Scientist: The target is a bacterial nucleotidyl transferase domain-containing protein.

Target sequence: MKAMILAAGLGTRLRPLTDDRPKALVELAGRTLLDITLSRLRSFGVREVIINVHHRAEMIVEYLKKNDNFGMGIEVSREEILLDTGGGLKKAAYFFLRDPAEQPFIVHNVDVISTIDLALRAASGS

Starting binder: LPPSHYLILVFRADGRPATADDLQAVLDSFAAAGPRFEREDIPGENRAIVRLPDGEYLEFRWNL

The two are predicted to dock like this:
């Protein structure tokens, strides 16, 4: 199964941590968000990933190269203008269409949200 | 502090809306490579929650 990672955003919600790096390279407990995301996908058996990039794209590309793509099949979708999720997916669609027997696929945001959905907890406690 | 919450979107490459069966195919693929987990669908929504042993949550959404 293939996956897309959303790493193109400006990371404004993570300021000031994103003042000098893209959101994908922000660290949590000594690991980048991209490392955490890729490691999770790998533990699920995912081996082929496309990552969309825009803001500080060269830093992400260099980071992946330094880490030998974490032993995975990684392609980078460079967005020359910032696209929304739908536009980024459309631009990356070729990665999934070349293997049409591999349905479905997943899209994973690189941001980690350290919260429990309060609406979900309230519904289950009712 | 609350545990981490990951959002995963499920899509089909053929452009048709993903279904609850597509989510099951994703989870079956994951289970073949790793730990077993149970889905908890949210009634009336194209959402499901999976709690991981390390206290993290996966929220899956489809038919977007």
């Amino acid at each position: 199964m293939k996956a897309m990672i959303l790493a193109a955003g400006l990371g404004t919600r993570l300021r000031p941590l994103t003042d000098d790096r893209p959101k994908a390279l922000v660290e949590l407990a000594g690991r980048t968000l991209l490392d955490i995301t890729l490691s999770r996908l790998r533990s699920f058996g995912v081996r082929e990933v496309i990552i969309n990039v825009h803001h500080r794209a060269e830093m992400i590309v260099e980071y992946l190269k330094k880490n030998d793509n974490f032993g995975m099949g990684i392609e980078v979708s460079r967005e020359e203008i910032l696209l929304d999720t739908g536009g980024g997916l459309k631009k990356a669609a070729y990665f999934f269409l070349r293997d049409p027997a591999e349905q479905p696929f997943i899209v994973h945001n690189v941001d980690v949200i350290s919260t429990i959905d309060l609406a979900l907890r309230a519904a289950s406690g009712s | 502090l609350p545990p981490s919450h990951y959002l995963i979107l499920v899509f089909r490459a053929d452009g048709r809306p993903a279904t609850a069966d597509d989510l099951q195919a994703v989870l079956d693929s994951f289970a073949a490579a790793g730990p077993r987990f149970e889905r908890e669908d949210i009634p009336g929504e194209n959402r499901a929650i999976v709690r991981l042993p390390d206290g993290e949550y996966l929220e899956f959404r489809w038919n977007l």

The structures and binding outcomes we discuss are computer predictions, not measurements.

Explain how L to E at binder position 9 changes binding.

Colleague: It erodes predicted binding. The first-strand backbone still hydrogen-bonds to target V107, so the cost may lie in placing a charge beside that hydrophobic residue. Elsewhere, binder Y6 loses target V112, while binder L52 gains target F44.

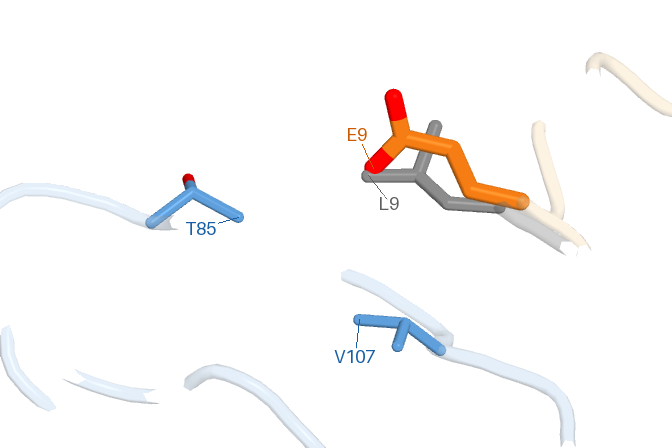
L to E at position 9 near target T85 and V107, with the old side chain gray, the new one orange and target residues blue. Each close-up shows one of several predicted models, with close polar atoms joined by dashes; the text counts only contacts that most of the models share.

Scientist: Do D to E at position 14 and E to L at position 56 undermine the incumbent, our best design so far?

Colleague: Yes, predicted binding falls sharply, and no reliable pose emerges. Loop residue D14 has no lasting target contact, but E56, on the binder's fourth strand, forms a salt bridge with target R40. Leucine cannot do that, a plausible cause, though the replacements aren't separated.

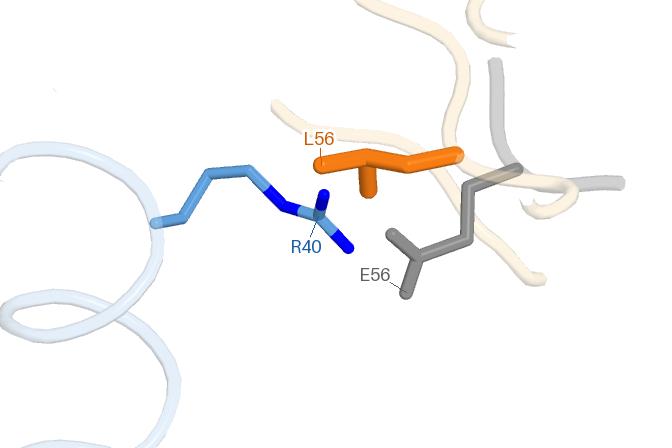
E to L at position 56, overlaid on the incumbent's pose, with target R40.

Scientist: Tell me plainly whether Y to F at position 6 helps or harms.

Colleague: Neither, really, in the prediction. The loop's ring still rests against target H108 and V112 and now also meets R40. The hydroxyl seems dispensable, and the incumbent stays.

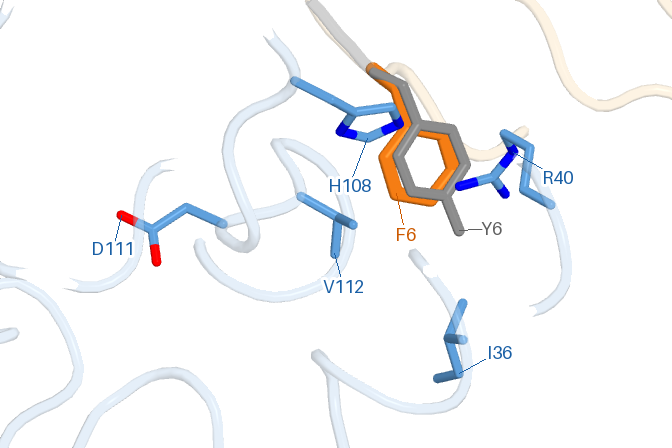
Y to F at position 6, with target R40, H108, D111 and V112.

Scientist: How does F to I at position 30 change binding?

Colleague: It boosts predicted binding and becomes the incumbent. In the binder's first helix, phenylalanine contacts target M1, F44 and I106, whereas isoleucine keeps only F44. Binder L7 also gains target I113. Perhaps a smaller hydrophobic side chain lets the surfaces settle together more comfortably.

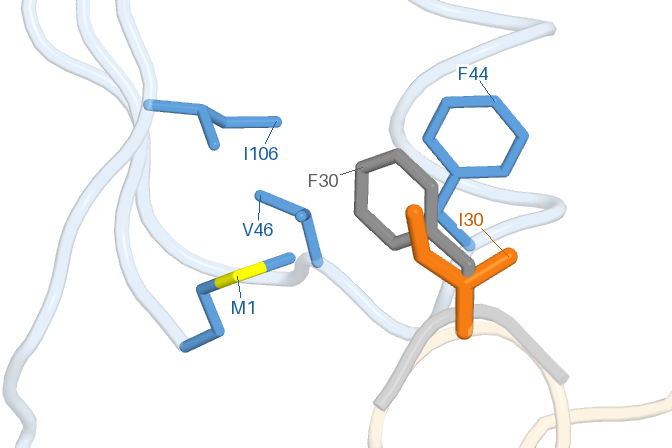
F to I at position 30, with target M1, F44, V46 and I106.

Scientist: Do L to I at position 1 and A to L at position 13 undermine what we have?

Colleague: Yes, the predicted loss is large, with no dependable pose. Binder L1 makes no regular target contact, while loop residue A13 nestles against target F105. Leucine may be too bulky there, but I can't assign it the blame alone.

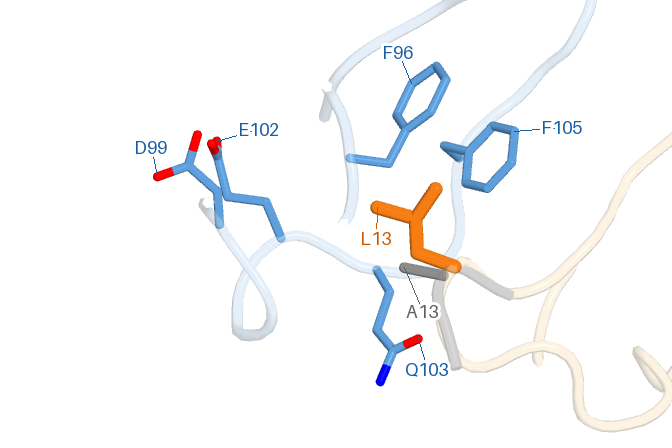
A to L at position 13, overlaid on the incumbent's pose, with target F96, Q103 and F105.

Scientist: Do P to D at position 35 and E to K at position 59 help or harm?

Colleague: They harm predicted binding. Loop residue P35 lies against target S43, and fourth-strand E59 grazes target I113; neither new side chain holds a contact. Binder H5 also loses its backbone hydrogen bond to I113, L7 leaves that same residue, and A33 leaves target F44. The altered charges may unsettle the wider fit.

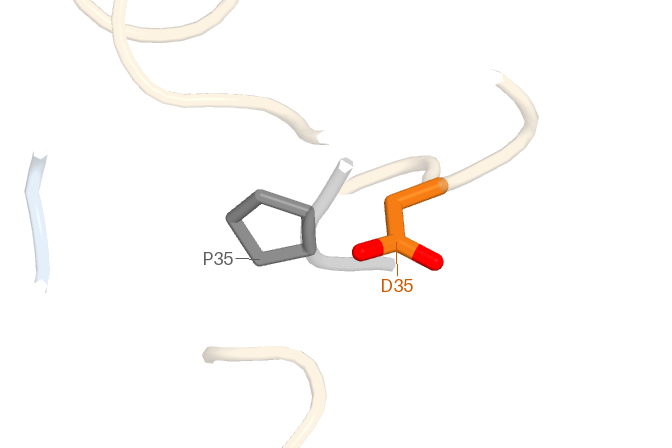
P to D at position 35, with the earlier binder overlaid on the new pose and no target residue near enough to draw.

Scientist: Briefly, what do L to Y at position 1 and R to Y at position 12 do?

Colleague: They badly erode predicted binding. Binder Y1 now skims target R121. In the loop, R12 only brushes target F105, whereas Y12 leans on Q103 and P104. Binder L7 loses target I113, but the contacts don't explain so large a drop.

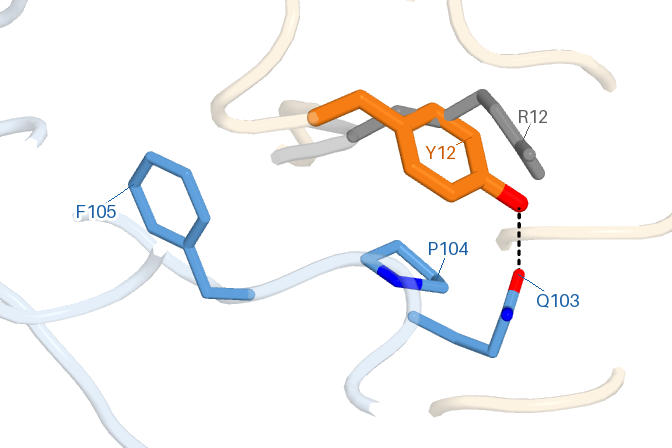
R to Y at position 12, with target Q103, P104 and F105.

Scientist: Do R to I at position 12 and E to D at position 59 undermine the incumbent?

Colleague: Yes, severely, in the prediction, and the pose is uncertain. The original residues have only glancing contacts, with target F105 and I113 respectively. Both candidates lacking R12 fare badly, so it may support the loop or supply useful charge, but each includes a second replacement.

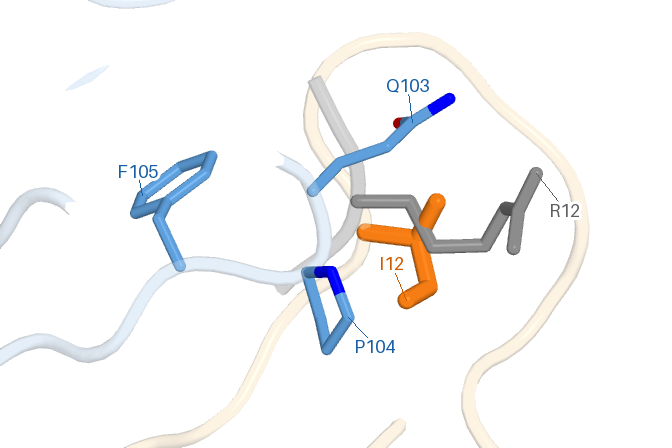
R to I at position 12, overlaid on the incumbent's pose, with target Q103, P104 and F105.

Scientist: Plainly, do A to G at position 13 and A to L at position 33 help or harm?

Colleague: They harm predicted binding. Glycine trades alanine's packing against target F105 for faint contacts with L97, Q103 and F105. Helix position 33 meets target F44 either way. Losing the methyl group may loosen the loop, though the bulkier L33 could also contribute.

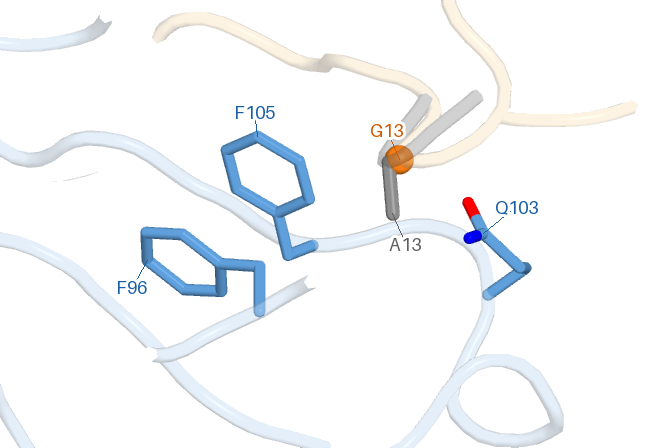
A to G at position 13, with target F96, Q103 and F105.

Scientist: How do P to Y at position 3 and F to Y at position 11 change binding?

Colleague: They boost predicted binding, and both enter the incumbent. Loop position 3 goes from no stable contact to brushing target T115 and L118. On the first strand, Y11 preserves phenylalanine's packing with target L89, F105 and V107, plus its backbone hydrogen bond to F105. The ring still suits that hydrophobic patch, but which replacement brings the gain is unresolved.

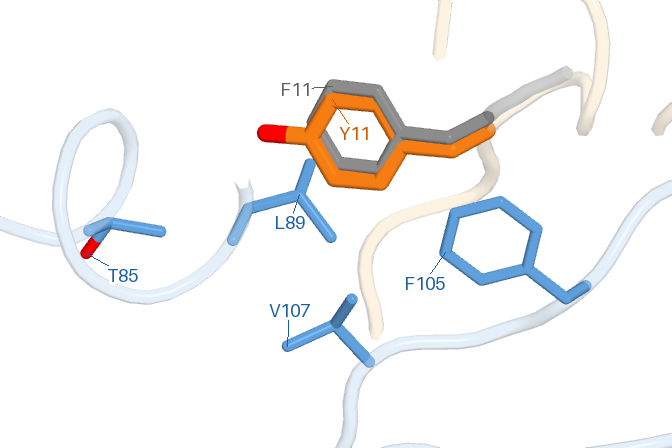
F to Y at position 11, with target T85, L89, F105 and V107.

Scientist: Do A to E at position 13 and V to A at position 26 undermine that design?

Colleague: Yes, predicted binding drops steeply, leaving no trustworthy pose. Glutamate brings bulk and charge where alanine meets target F105. Helix residue V26 sits against target M1, P104 and I106, and shortening it could leave a hydrophobic gap. Either might be responsible.

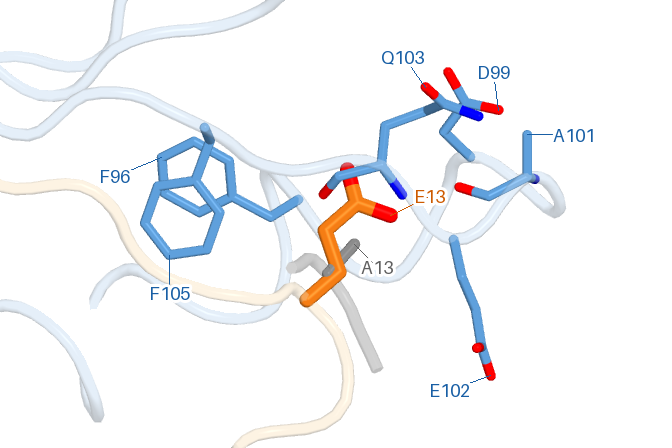
A to E at position 13, with target F96, D99, E102 and F105.

Scientist: Do Y to M at position 11 and D to W at position 14 help or harm?

Colleague: They greatly harm predicted binding, and the binder's placement is unclear. Flexible methionine may cover target L89, F105 and V107 less well than a flat ring. D14 has no persistent target contact, yet tryptophan could distort its loop, so the cause remains open.

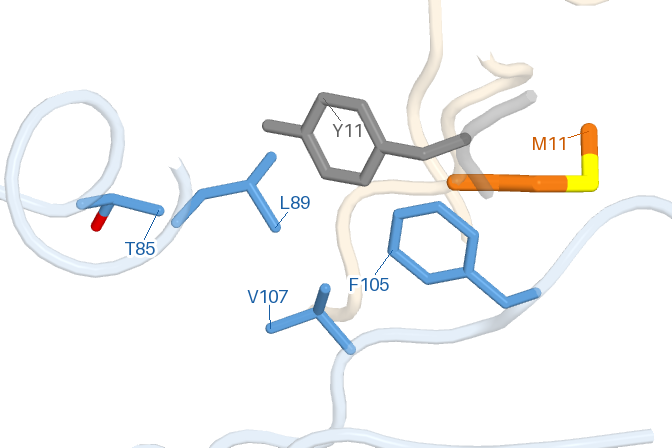
Y to M at position 11, overlaid on the incumbent's pose, with target L89, F105 and V107.

Scientist: What do I to Y at position 42 and R to K at position 61 do?

Colleague: They leave predicted binding about as is. Neither the loop position nor the fourth-strand position engages the target consistently, before or after, which probably explains the tolerance. Neither replacement is kept.

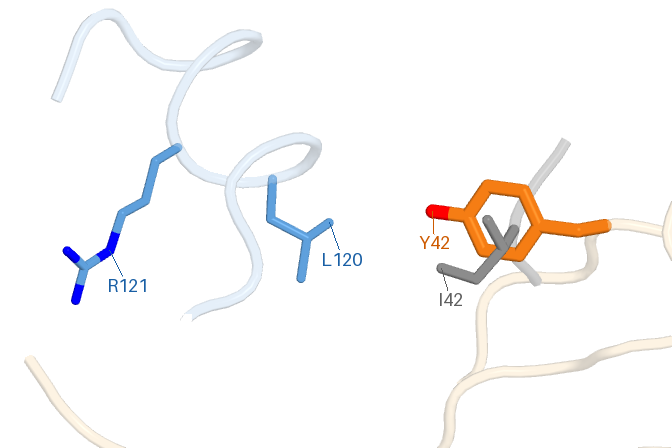
I to Y at position 42, with target L120 and R121.

Scientist: Do Y to P at position 6 and P to V at position 35 undermine the incumbent?

Colleague: No, they build on its predicted binding, and both are kept. In the incumbent, Y6 lies against target R40, H108, D111 and V112; proline only grazes R40, H108, D111 and I113. V35 touches target S43 and F44 more lightly than P35. Binder H5 loses its packing and backbone hydrogen bond with target I113, while A13 gains target Q103. The contacts don't readily explain the improvement; more suitable loop shapes are one possibility.

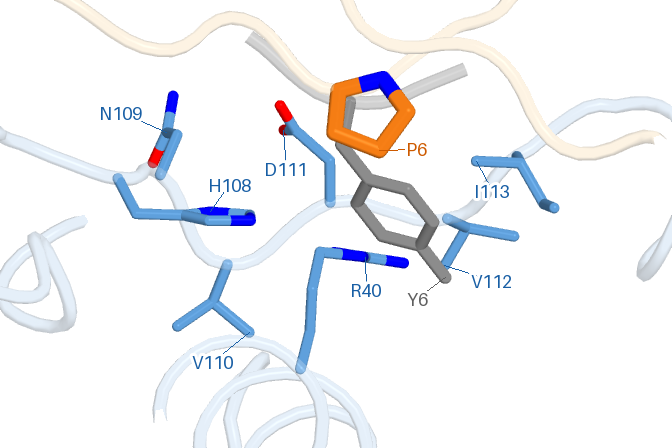
Y to P at position 6, with target R40, H108, D111 and I113.

Scientist: Tell me whether A to S at position 25 helps or harms.

Colleague: Neither, really, as modelled. Both small side chains fit between the binder's first helix and target P104, so the hydroxyl appears tolerated without adding much. The incumbent keeps alanine.

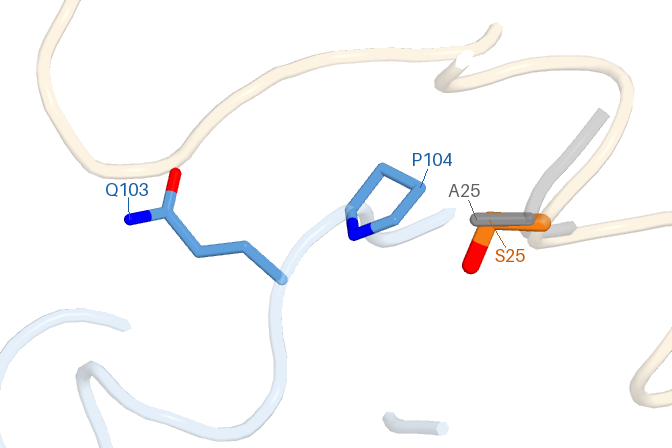
A to S at position 25, with target Q103 and P104.

Scientist: How do V to A at position 10 and E to D at position 56 change binding?

Colleague: They sharply erode predicted binding, and the pose moves. First-strand V10 rests on target P104, while alanine merely brushes F105. D56 retains the salt bridge to target R40. Binder A25 leaves target P104, and A13 swaps its packing and hydrogen bond with target Q103 for contact with L97. Binder R12 gains a salt bridge to target E102, but binder D14 approaches that same negative charge. Reduced packing or the shorter acid could drive the shift.

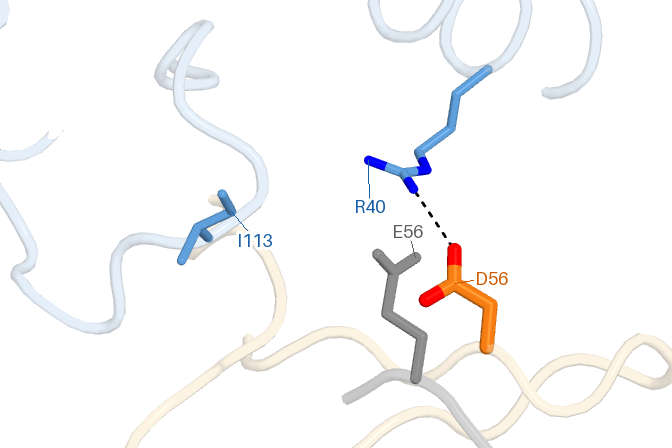
E to D at position 56, with target R40 and I113.

Scientist: Which design comes out best overall?

Colleague: The one carrying P to Y at position 3, Y to P at 6, F to Y at 11, F to I at 30 and P to V at 35. It is predicted to bind far better than the starting binder, with a confidently modelled interface.

Final sequence: LPYSHPLILVYRADGRPATADDLQAVLDSIAAAGVRFEREDIPGENRAIVRLPDGEYLEFRWNL

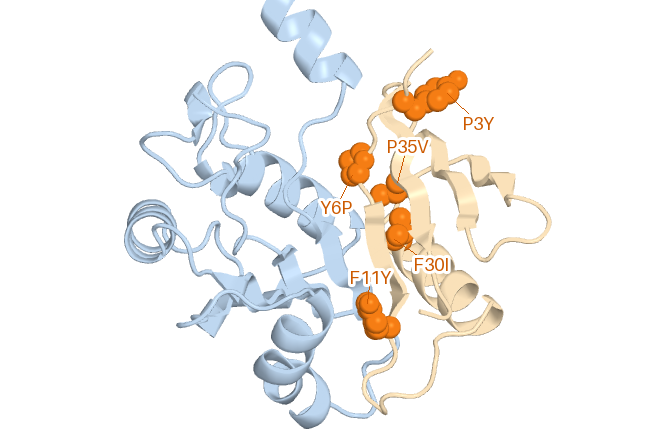
The final complex, with the target pale blue, the binder pale orange and side chains differing from the start as orange spheres.

Scientist: What does this target want from a binder?

Colleague: The predictions favor a strand paired with the target's own, through backbone hydrogen bonds from binder L9 to V107 and binder Y11 to F105. Along it, they favor hydrophobic side chains: I8 against target I106 and H108, V10 against P104, and an aromatic ring at 11 against L89, F105 and V107. Just beyond, small A13 fits against target F96, Q103 and F105, and both it and binder D14 hydrogen-bond to Q103.

On the helix, binder D22 and a small residue at 25 meet target P104, and V26 covers M1, P104 and I106. Target F44 takes binder I30, A33 and L58, with isoleucine preferred over phenylalanine at 30. Binder E56 supplies the negative charge for target R40.

The predictions argue against glutamate at binder position 9. More tentatively, because those replacements come in pairs, they discourage removing the ring at 11, replacing R12, A13, D14 or E56, and shrinking V10 or V26. Extra contacts alone are a poor guide, since lighter packing at 6, 30 and 35 accompanies better predicted binding.